Researcher: The target is a Sel1 repeat family protein from Cyanophyceae: MSHSDSIAPLPGQREFEAGKYDRALPLLLPVAQDGHAEAQCMIGCIYQLGLGSAAPDFHEAIAWYRRAAALGYGVASNNLAGMYLSGSGVPVDRDRARQLYEQARSQGFIGGIIDD

The starting minibinder is: MLTKKEKIEKIAKYVKKLFPDEPMYFLLILIGNIIDGIPPIDKKAKKLKKKILKNPDIKAILED

Computed backbone of the complex, before any changes:
């Protein structure tokens, strides 16, 4: 078992799913800083879309997605690929996006919560 | 006229019910890409986009 509480909902997960992003973010931050890839991905989403009272911050979103992708979290690699396709916080780079998309598949993107 | 954030928040309520087993952070990004006209990269995202766009309430929000 690679996580101490991987089966239970994360601190902040319920708030995030209820759309209460201002409550979710401070709850997610400690577990994300401790290396919880799903929490890192949720924080990246908040910054990418500017959810709650936050403005979009593509640089912050990329940093969190890179941490989650480095831990093997395929959803984060997929989301990062999309940012390279759209040029959000990075110059458009279709080759990098393709590489990240292929990485996401090898990291079990379809095997995470979503399965084909 | 709804902002992108407002469209995402309204559509999120429908997709949560439509796809209860999908992580919300994945669905939220997909909705944002649909609004921005960014085509889906993979087969799963393409399949979910099709289902999302068939919902008349979601279509109405996107067209606002």
């Amino acid at each position: 078992m690679s996580h101490s509480d991987s089966i239970a909902p994360l601190p902040g997960q319920r708030e995030f799913e209820a759309g209460k992003y201002d409550r979710a973010l401070p709850l997610l931050l400690p577990v994300a800083q401790d290396g919880h890839a799903e929490a890192q991905c949720m924080i990246g989403c908040i910054y990418q879309l500017g959810l709650g009272s936050a403005a979009p911050d593509f640089h912050e979103a990329i940093a969190w997605y890179r941490r989650a992708a480095a831990l093997g979290y395929g959803v984060a690699s997929n989301n990062l690929a999309g940012m390279y396709l759209s040029g959000s916080g990075v110059p458009v780079d279709r080759d990098r996006a393709r590489q990240l998309y292929e990485q996401a598949r090898s990291q079990g993107f379809i095997g995470g919560i979503i399965d084909d | 006229m709804l902002t992108k954030k407002e469209k995402i928040e309204k559509i999120a309520k429908y997709v949560k019910k439509l796809f209860p087993d999908e992580p919300m952070y994945f669905l939220l990004i997909l909705i944002g890409n649909i609004i921005d006209g960014i085509p889906p990269i993979d087969k799963k995202a393409k399949k979910l986009k099709k289902k999302i766009l068939k919902n008349p309430d979601i279509k109405a929000i996107l067209e606002d």

All structures and binding effects here are computed, not measured. What does E22R/D42G do to this binder?

Modeller: Predicted affinity stays about the same. Binder loop residue D42 rests against target Y101 and F109, whereas glycine only grazes I113 and D115. Binder R22 brushes target G111, where E22 had no steady partner. New hydrogen bonds from binder E9 and K43 may offset the lost packing. The starting design remains the reference.

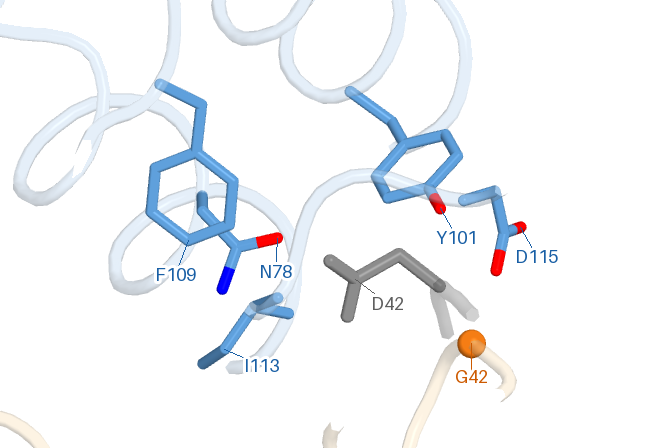
D42G near target Y101, F109, I113 and D115, with the old side chain gray, the new one orange and target residues blue. Each close-up shows one of several predicted models, with close polar atoms joined by dashes; the text goes by what most predictions agree on, which may be fewer bonds.

Researcher: What about Y25R/L28S, in the binder's second helix?

Modeller: Predicted affinity decreases. Binder L28 lies against target F16, Y21 and C45, a largely hydrophobic patch that small, polar serine hardly reaches. Arginine at binder 25 keeps tyrosine's hydrogen bond to target Y73 but loses the one to E38, along with packing against C45 and V75. Either mutation could be responsible, and neither is kept.

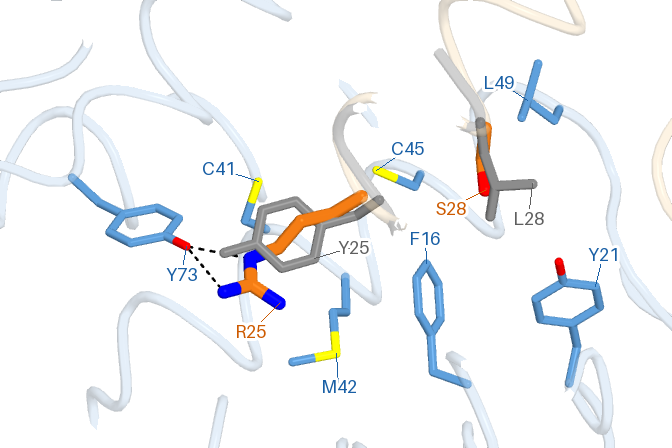
Y25R/L28S with target F16, Y21, C45 and Y73.

Researcher: And I38V/K44H?

Modeller: There is no clear change in predicted affinity, so the reference stands. In the binder's loop, valine meets target S86 just as isoleucine does. In its third helix, K44 and H44 both merely skim target I110, with histidine also brushing G111.

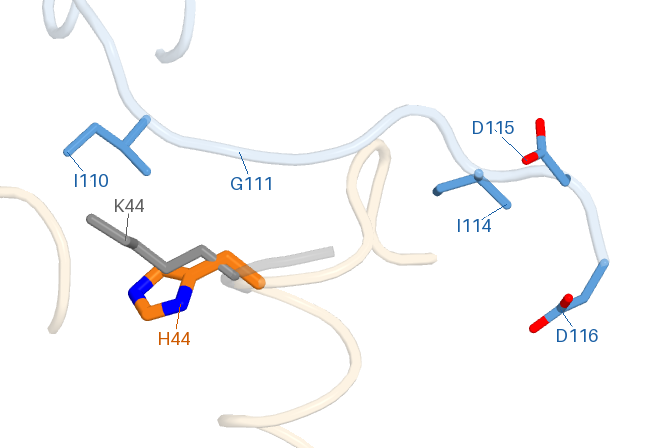
K44H beside target I110 and G111.

Researcher: How does D21R/M24H/L28T/I29M fare?

Modeller: It decreases predicted affinity and is dropped. Binder H24 loses methionine's contact with target F16, T28 loses Y21, and M29 loses N79. Binder 21 has no steady partner either way. Polar replacements at 24 and 28 plausibly cover the hydrophobic patch less well, though the mutations cannot be judged separately.

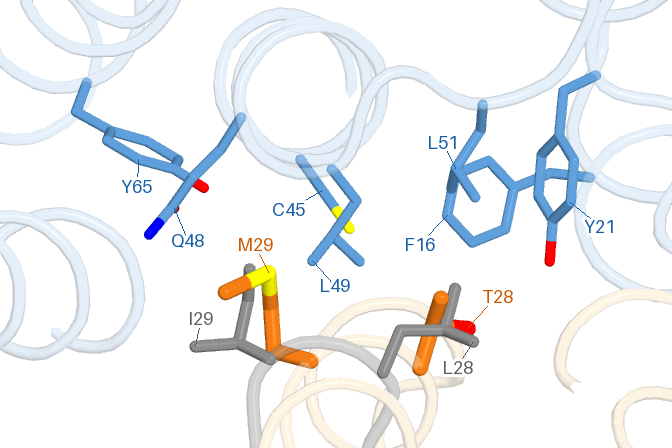
I29M and L28T with target F16, Y21, C45, Q48 and L49.

Researcher: What happens with K5H/F26L?

Modeller: Predicted affinity decreases, leaving the reference in place. K5, in the binder's first helix, hydrogen-bonds to the backbone of target G50 and G52. Histidine keeps the G50 bond but only leans against L51 and G52. Binder L26 retains phenylalanine's contact with target F109 and gives up V75. Both losses may contribute.

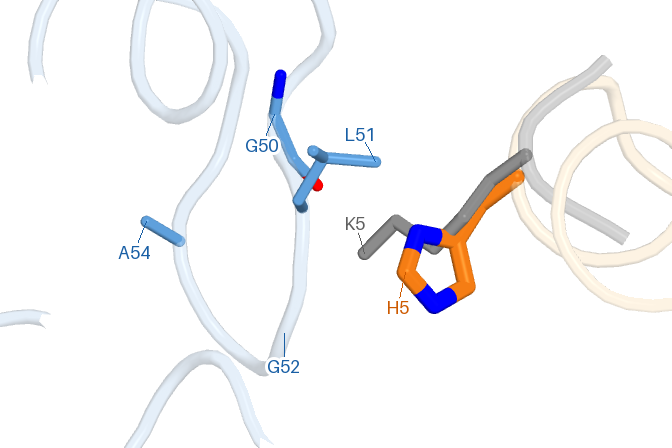
K5H beside target G50, L51 and G52.

Researcher: What does I8K/I29T do?

Modeller: Predicted affinity decreases sharply, and the design is set aside. The complex cannot be modelled with confidence, so there are no new contacts to interpret. In the reference, both binder isoleucines touch target L49, and I29 also meets C45, Q48 and N79. Putting charged and polar groups beside that leucine may be costly.

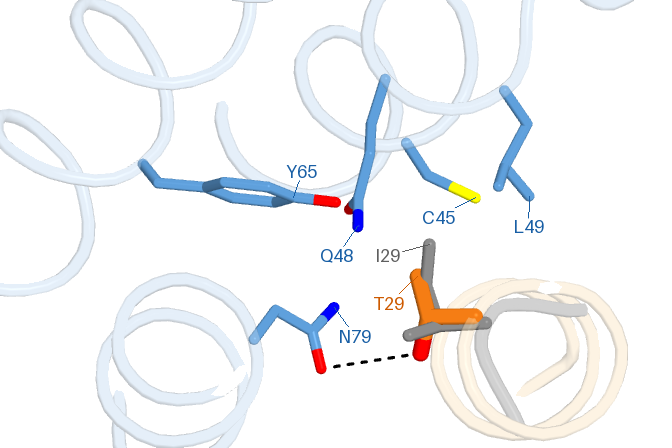
I29T with target C45, Q48, L49 and N79.

Researcher: And K5R/L28F?

Modeller: This brings a large decrease in predicted affinity, which the contacts don't explain. Binder R5 keeps lysine's hydrogen bonds, while F28 keeps leucine's partners and adds target L51. The rigid ring might fit poorly, but arginine could also be the cause. The reference is unchanged.

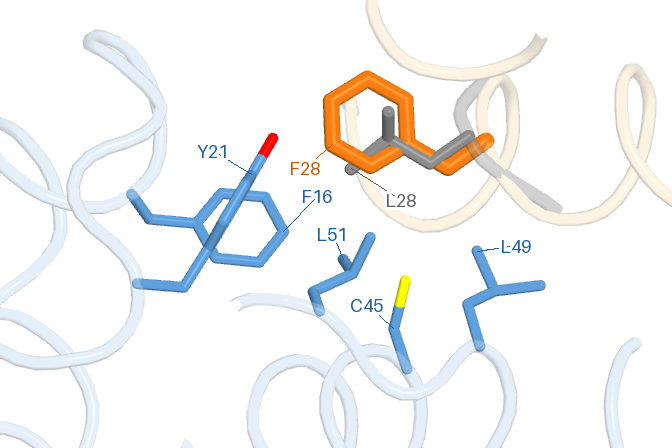
L28F among target F16, Y21, C45 and L51.

Researcher: How about K5T/K44L?

Modeller: Predicted affinity decreases, so neither is retained. Threonine at binder 5 bonds to the backbone of target L49 instead of G50 and G52. Lysine's long, flexible chain may present its donor group better to that loop's carbonyls. Binder L44 settles against target G111, while M24 loses contact with target E17.

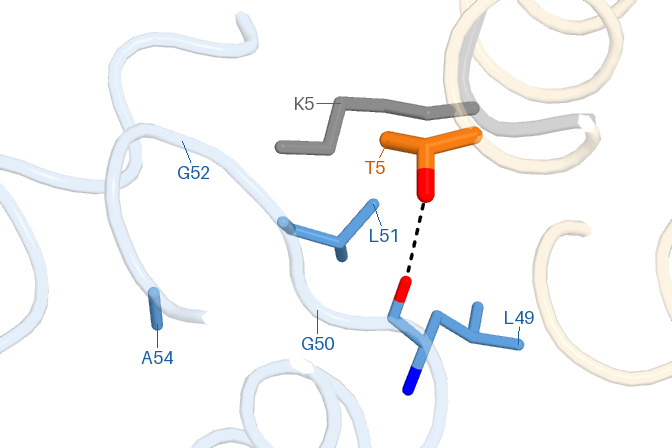
K5T near target L49, G50 and G52.

Researcher: What comes of Y25Q/I38L?

Modeller: Predicted affinity increases, and this becomes the reference. Binder Q25 still contacts target F16, C41 and M42 and hydrogen-bonds to Y73, and its backbone now bonds to N79. It loses tyrosine's bond to target E38, and binder L38 only grazes target S86. Elsewhere, binder K16 trades a backbone hydrogen bond for a salt bridge with target E17, and binder P23 meets target V75. These shifts may help, but the N79 bond alone is no explanation, since R25 makes it too.

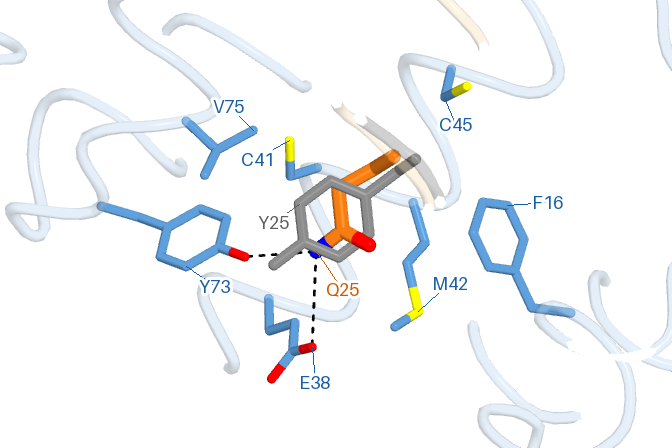
Y25Q with target F16, E38, C41, M42 and Y73.

Researcher: What does M24V/I29P do from there?

Modeller: It increases predicted affinity and takes over as the reference, although the contacts don't show why. Binder V24 keeps methionine's partners, target F16 and E17. Binder P29 holds only target C45, releasing Q48, L49 and N79, and binder K16 returns to its backbone hydrogen bond. Proline usually strains a helix, so any subtler improvement in fit is conjecture.

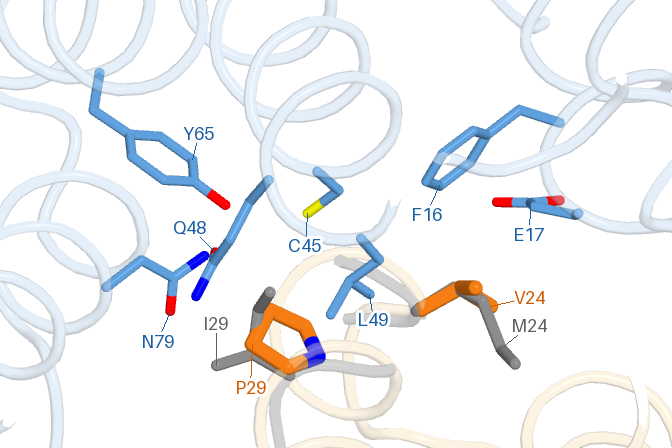
I29P and M24V with target F16, E17, C45, Q48 and L49.

Researcher: And K16N/K43A?

Modeller: Predicted affinity is essentially unchanged, as is the reference. Binder N16 loses the hydrogen bond to the backbone of target E17. Binder A43 only brushes target G112 and I114, whereas K43 lies against G112 and bonds to it backbone to backbone. These interactions seem dispensable in this design.

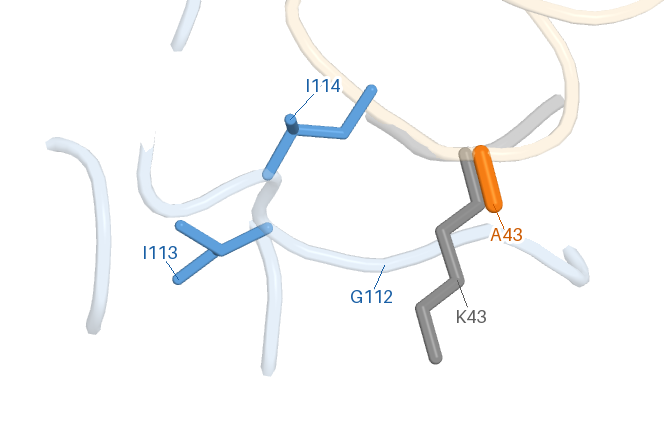
K43A beside target G112, I113 and I114.

Researcher: What is the result of F26Y/P29V/I41L/D42E?

Modeller: An increase in predicted affinity makes this the new reference. Binder Y26 stays against target F109, and V29 contacts Q48 in place of C45, which binder Q25 and L28 regain. In the binder's loop, L41 keeps target L85, adds G82 and forms a backbone hydrogen bond to Y101. Binder E42 stays against Y101 and exchanges F109 for G111. A better-seated loop and relief from proline are both plausible, but no mutation is isolated.

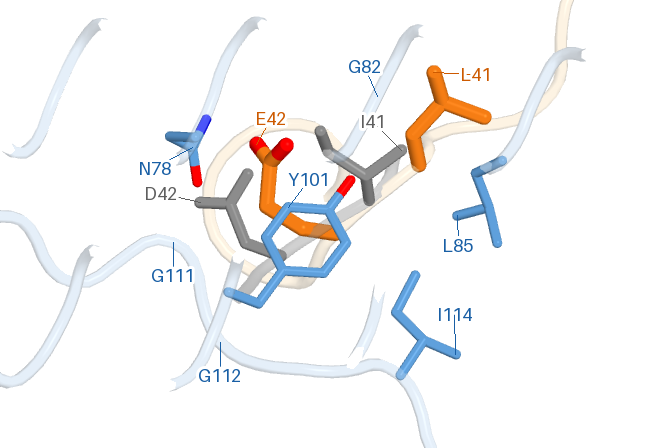
I41L and D42E with target G82, L85, Y101 and G111.

Researcher: How does K5S/E22W/Y26S/K43N compare?

Modeller: Predicted affinity decreases steeply, and it is discarded. Binder K5 now bonds to the backbone of target G50, G52 and A54, but serine reaches only G52. Binder S26 scarcely meets target F109, and N43 loses lysine's hold on G111, G112 and I113. Binder W22 gains packing against target G111, apparently too little to offset losses across the interface.

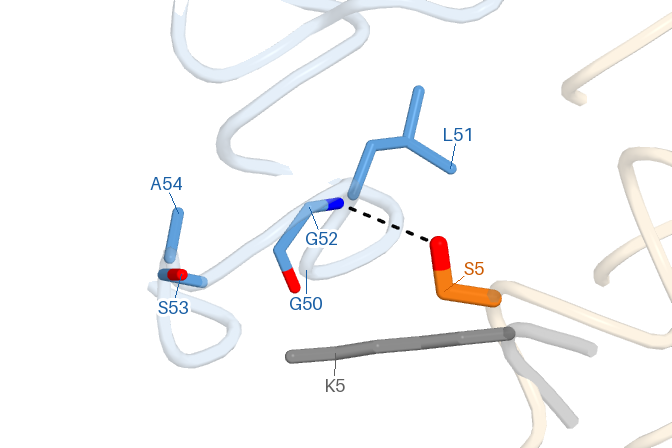
K5S near target G50, G52 and A54.

Researcher: What about E9A/E22M?

Modeller: The reference stays, because predicted affinity decreases. The binder's glutamates make only glancing contacts, E9 with target G19 and Y21, and E22 with F109. Neither replacement has a steady partner. The cost may be indirect, since binder L41 loses target G82 and its bond to Y101, and binder K43 loses its bond to G111.

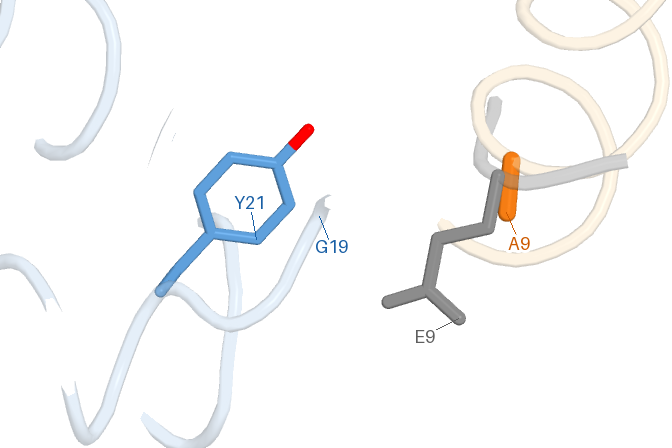
E9A near target G19 and Y21.

Researcher: And I8V/E22H/L28Q/K44P?

Modeller: Predicted affinity decreases greatly, so none carries forward. The shorter binder V8 keeps target L51 but loses L49. Binder Q28 hydrogen-bonds to target Y21 but leaves F16, probably a poor trade on a hydrophobic patch. Proline at binder 44 has no amide hydrogen to donate, and the backbone bond to target G111 disappears along with the F109 contact. Binder H22 only skims target G112 and I113.

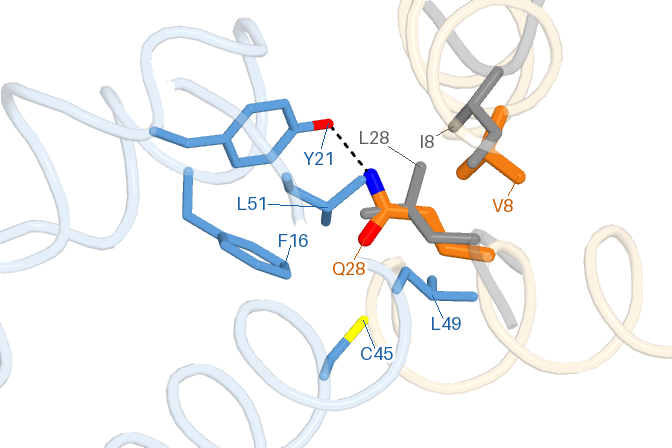
L28Q and I8V with target F16, Y21, C45, L49 and L51.

Researcher: What happens with K16Y/Q25W/K43S/K44L?

Modeller: These mutations decrease predicted affinity and are not kept. Binder W25 preserves glutamine's contacts and adds target Q13, so the losses show up elsewhere. Binder Y16 gives up the bond to target E17. Binder S43 and L44 lose the backbone bonds to target G111 and G112, though S43 gains one to I113. A looser hold on this stretch may contribute.

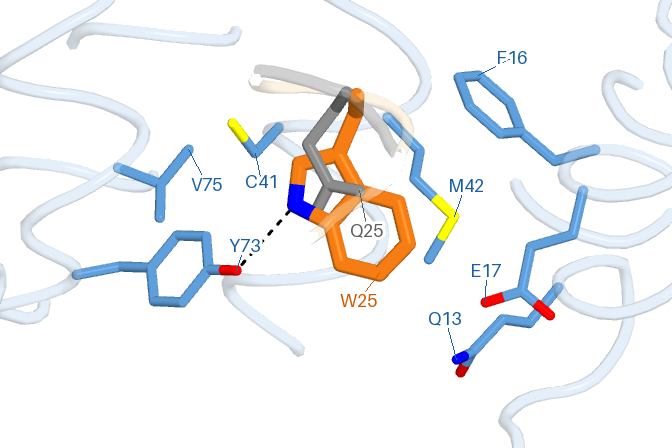
Q25W among target Q13, F16, C41, M42 and Y73.

Researcher: How does V24L/L28M do?

Modeller: Predicted affinity decreases here too. Both binder side chains keep their partners, and M28 adds target L51. However, binder I8 loses L51, and binder L41 loses target G82 and its bond to Y101. The longer side chains may shift how the binder sits, although that is only an inference. The reference holds.

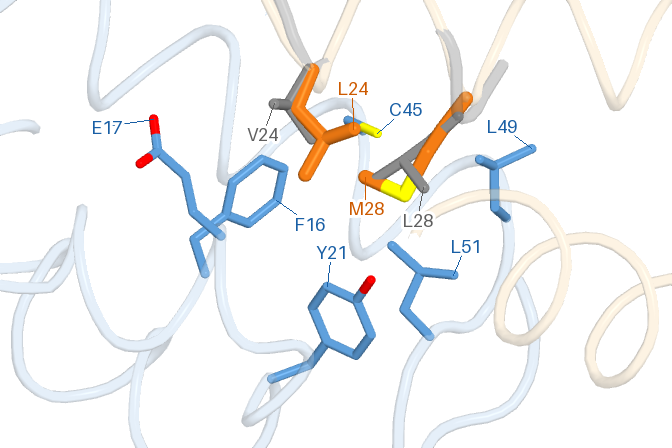
L28M and V24L with target F16, E17, Y21, C45 and L51.

Researcher: Which design is best overall?

Modeller: The current reference, which differs from the start by M24V/Y25Q/F26Y/I29V/I38L/I41L/D42E. Its predicted affinity is far higher, and its interface is modelled with confidence.

Its sequence is: MLTKKEKIEKIAKYVKKLFPDEPVQYLLVLIGNIIDGLPPLEKKAKKLKKKILKNPDIKAILED

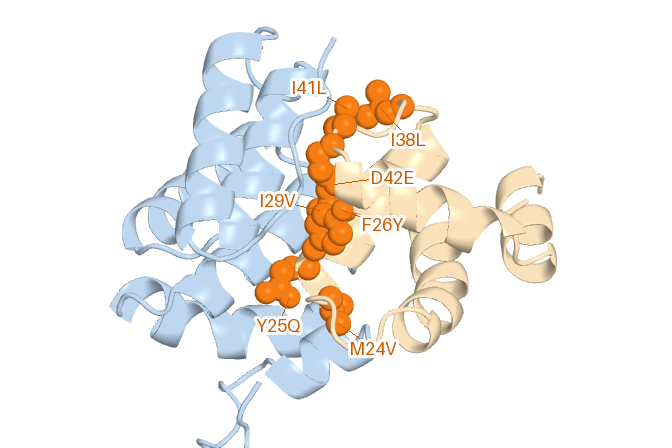
The final complex, with the target pale blue, the binder pale orange and side chains that differ from the start as orange spheres.

Researcher: What does this target want from a binder?

Modeller: Mutations always come in groups, so preferences at single positions are tentative. The predictions favor a second helix with compact hydrophobic residues, V24 against target F16 and L28 against F16, Y21 and C45. They favor glutamine at binder 25 bonding to target Y73, an aromatic ring at 26 against F109, and valine at 29 beside Q48.

In the first helix, they favor K5 bonding to the backbone of the target's G50–A54 loop and I8 covering target L49 and L51. Further along, binder L41 sits against target G82 and L85, E42 meets Y101, and the backbone at 43 and 44 pairs with target G111 and G112.

They argue against replacing binder K5, I8 or L28, since every design that does so has lower predicted affinity. Avoid polar residues on the hydrophobic patch, and don't assume that a larger side chain helps because it touches more of the target.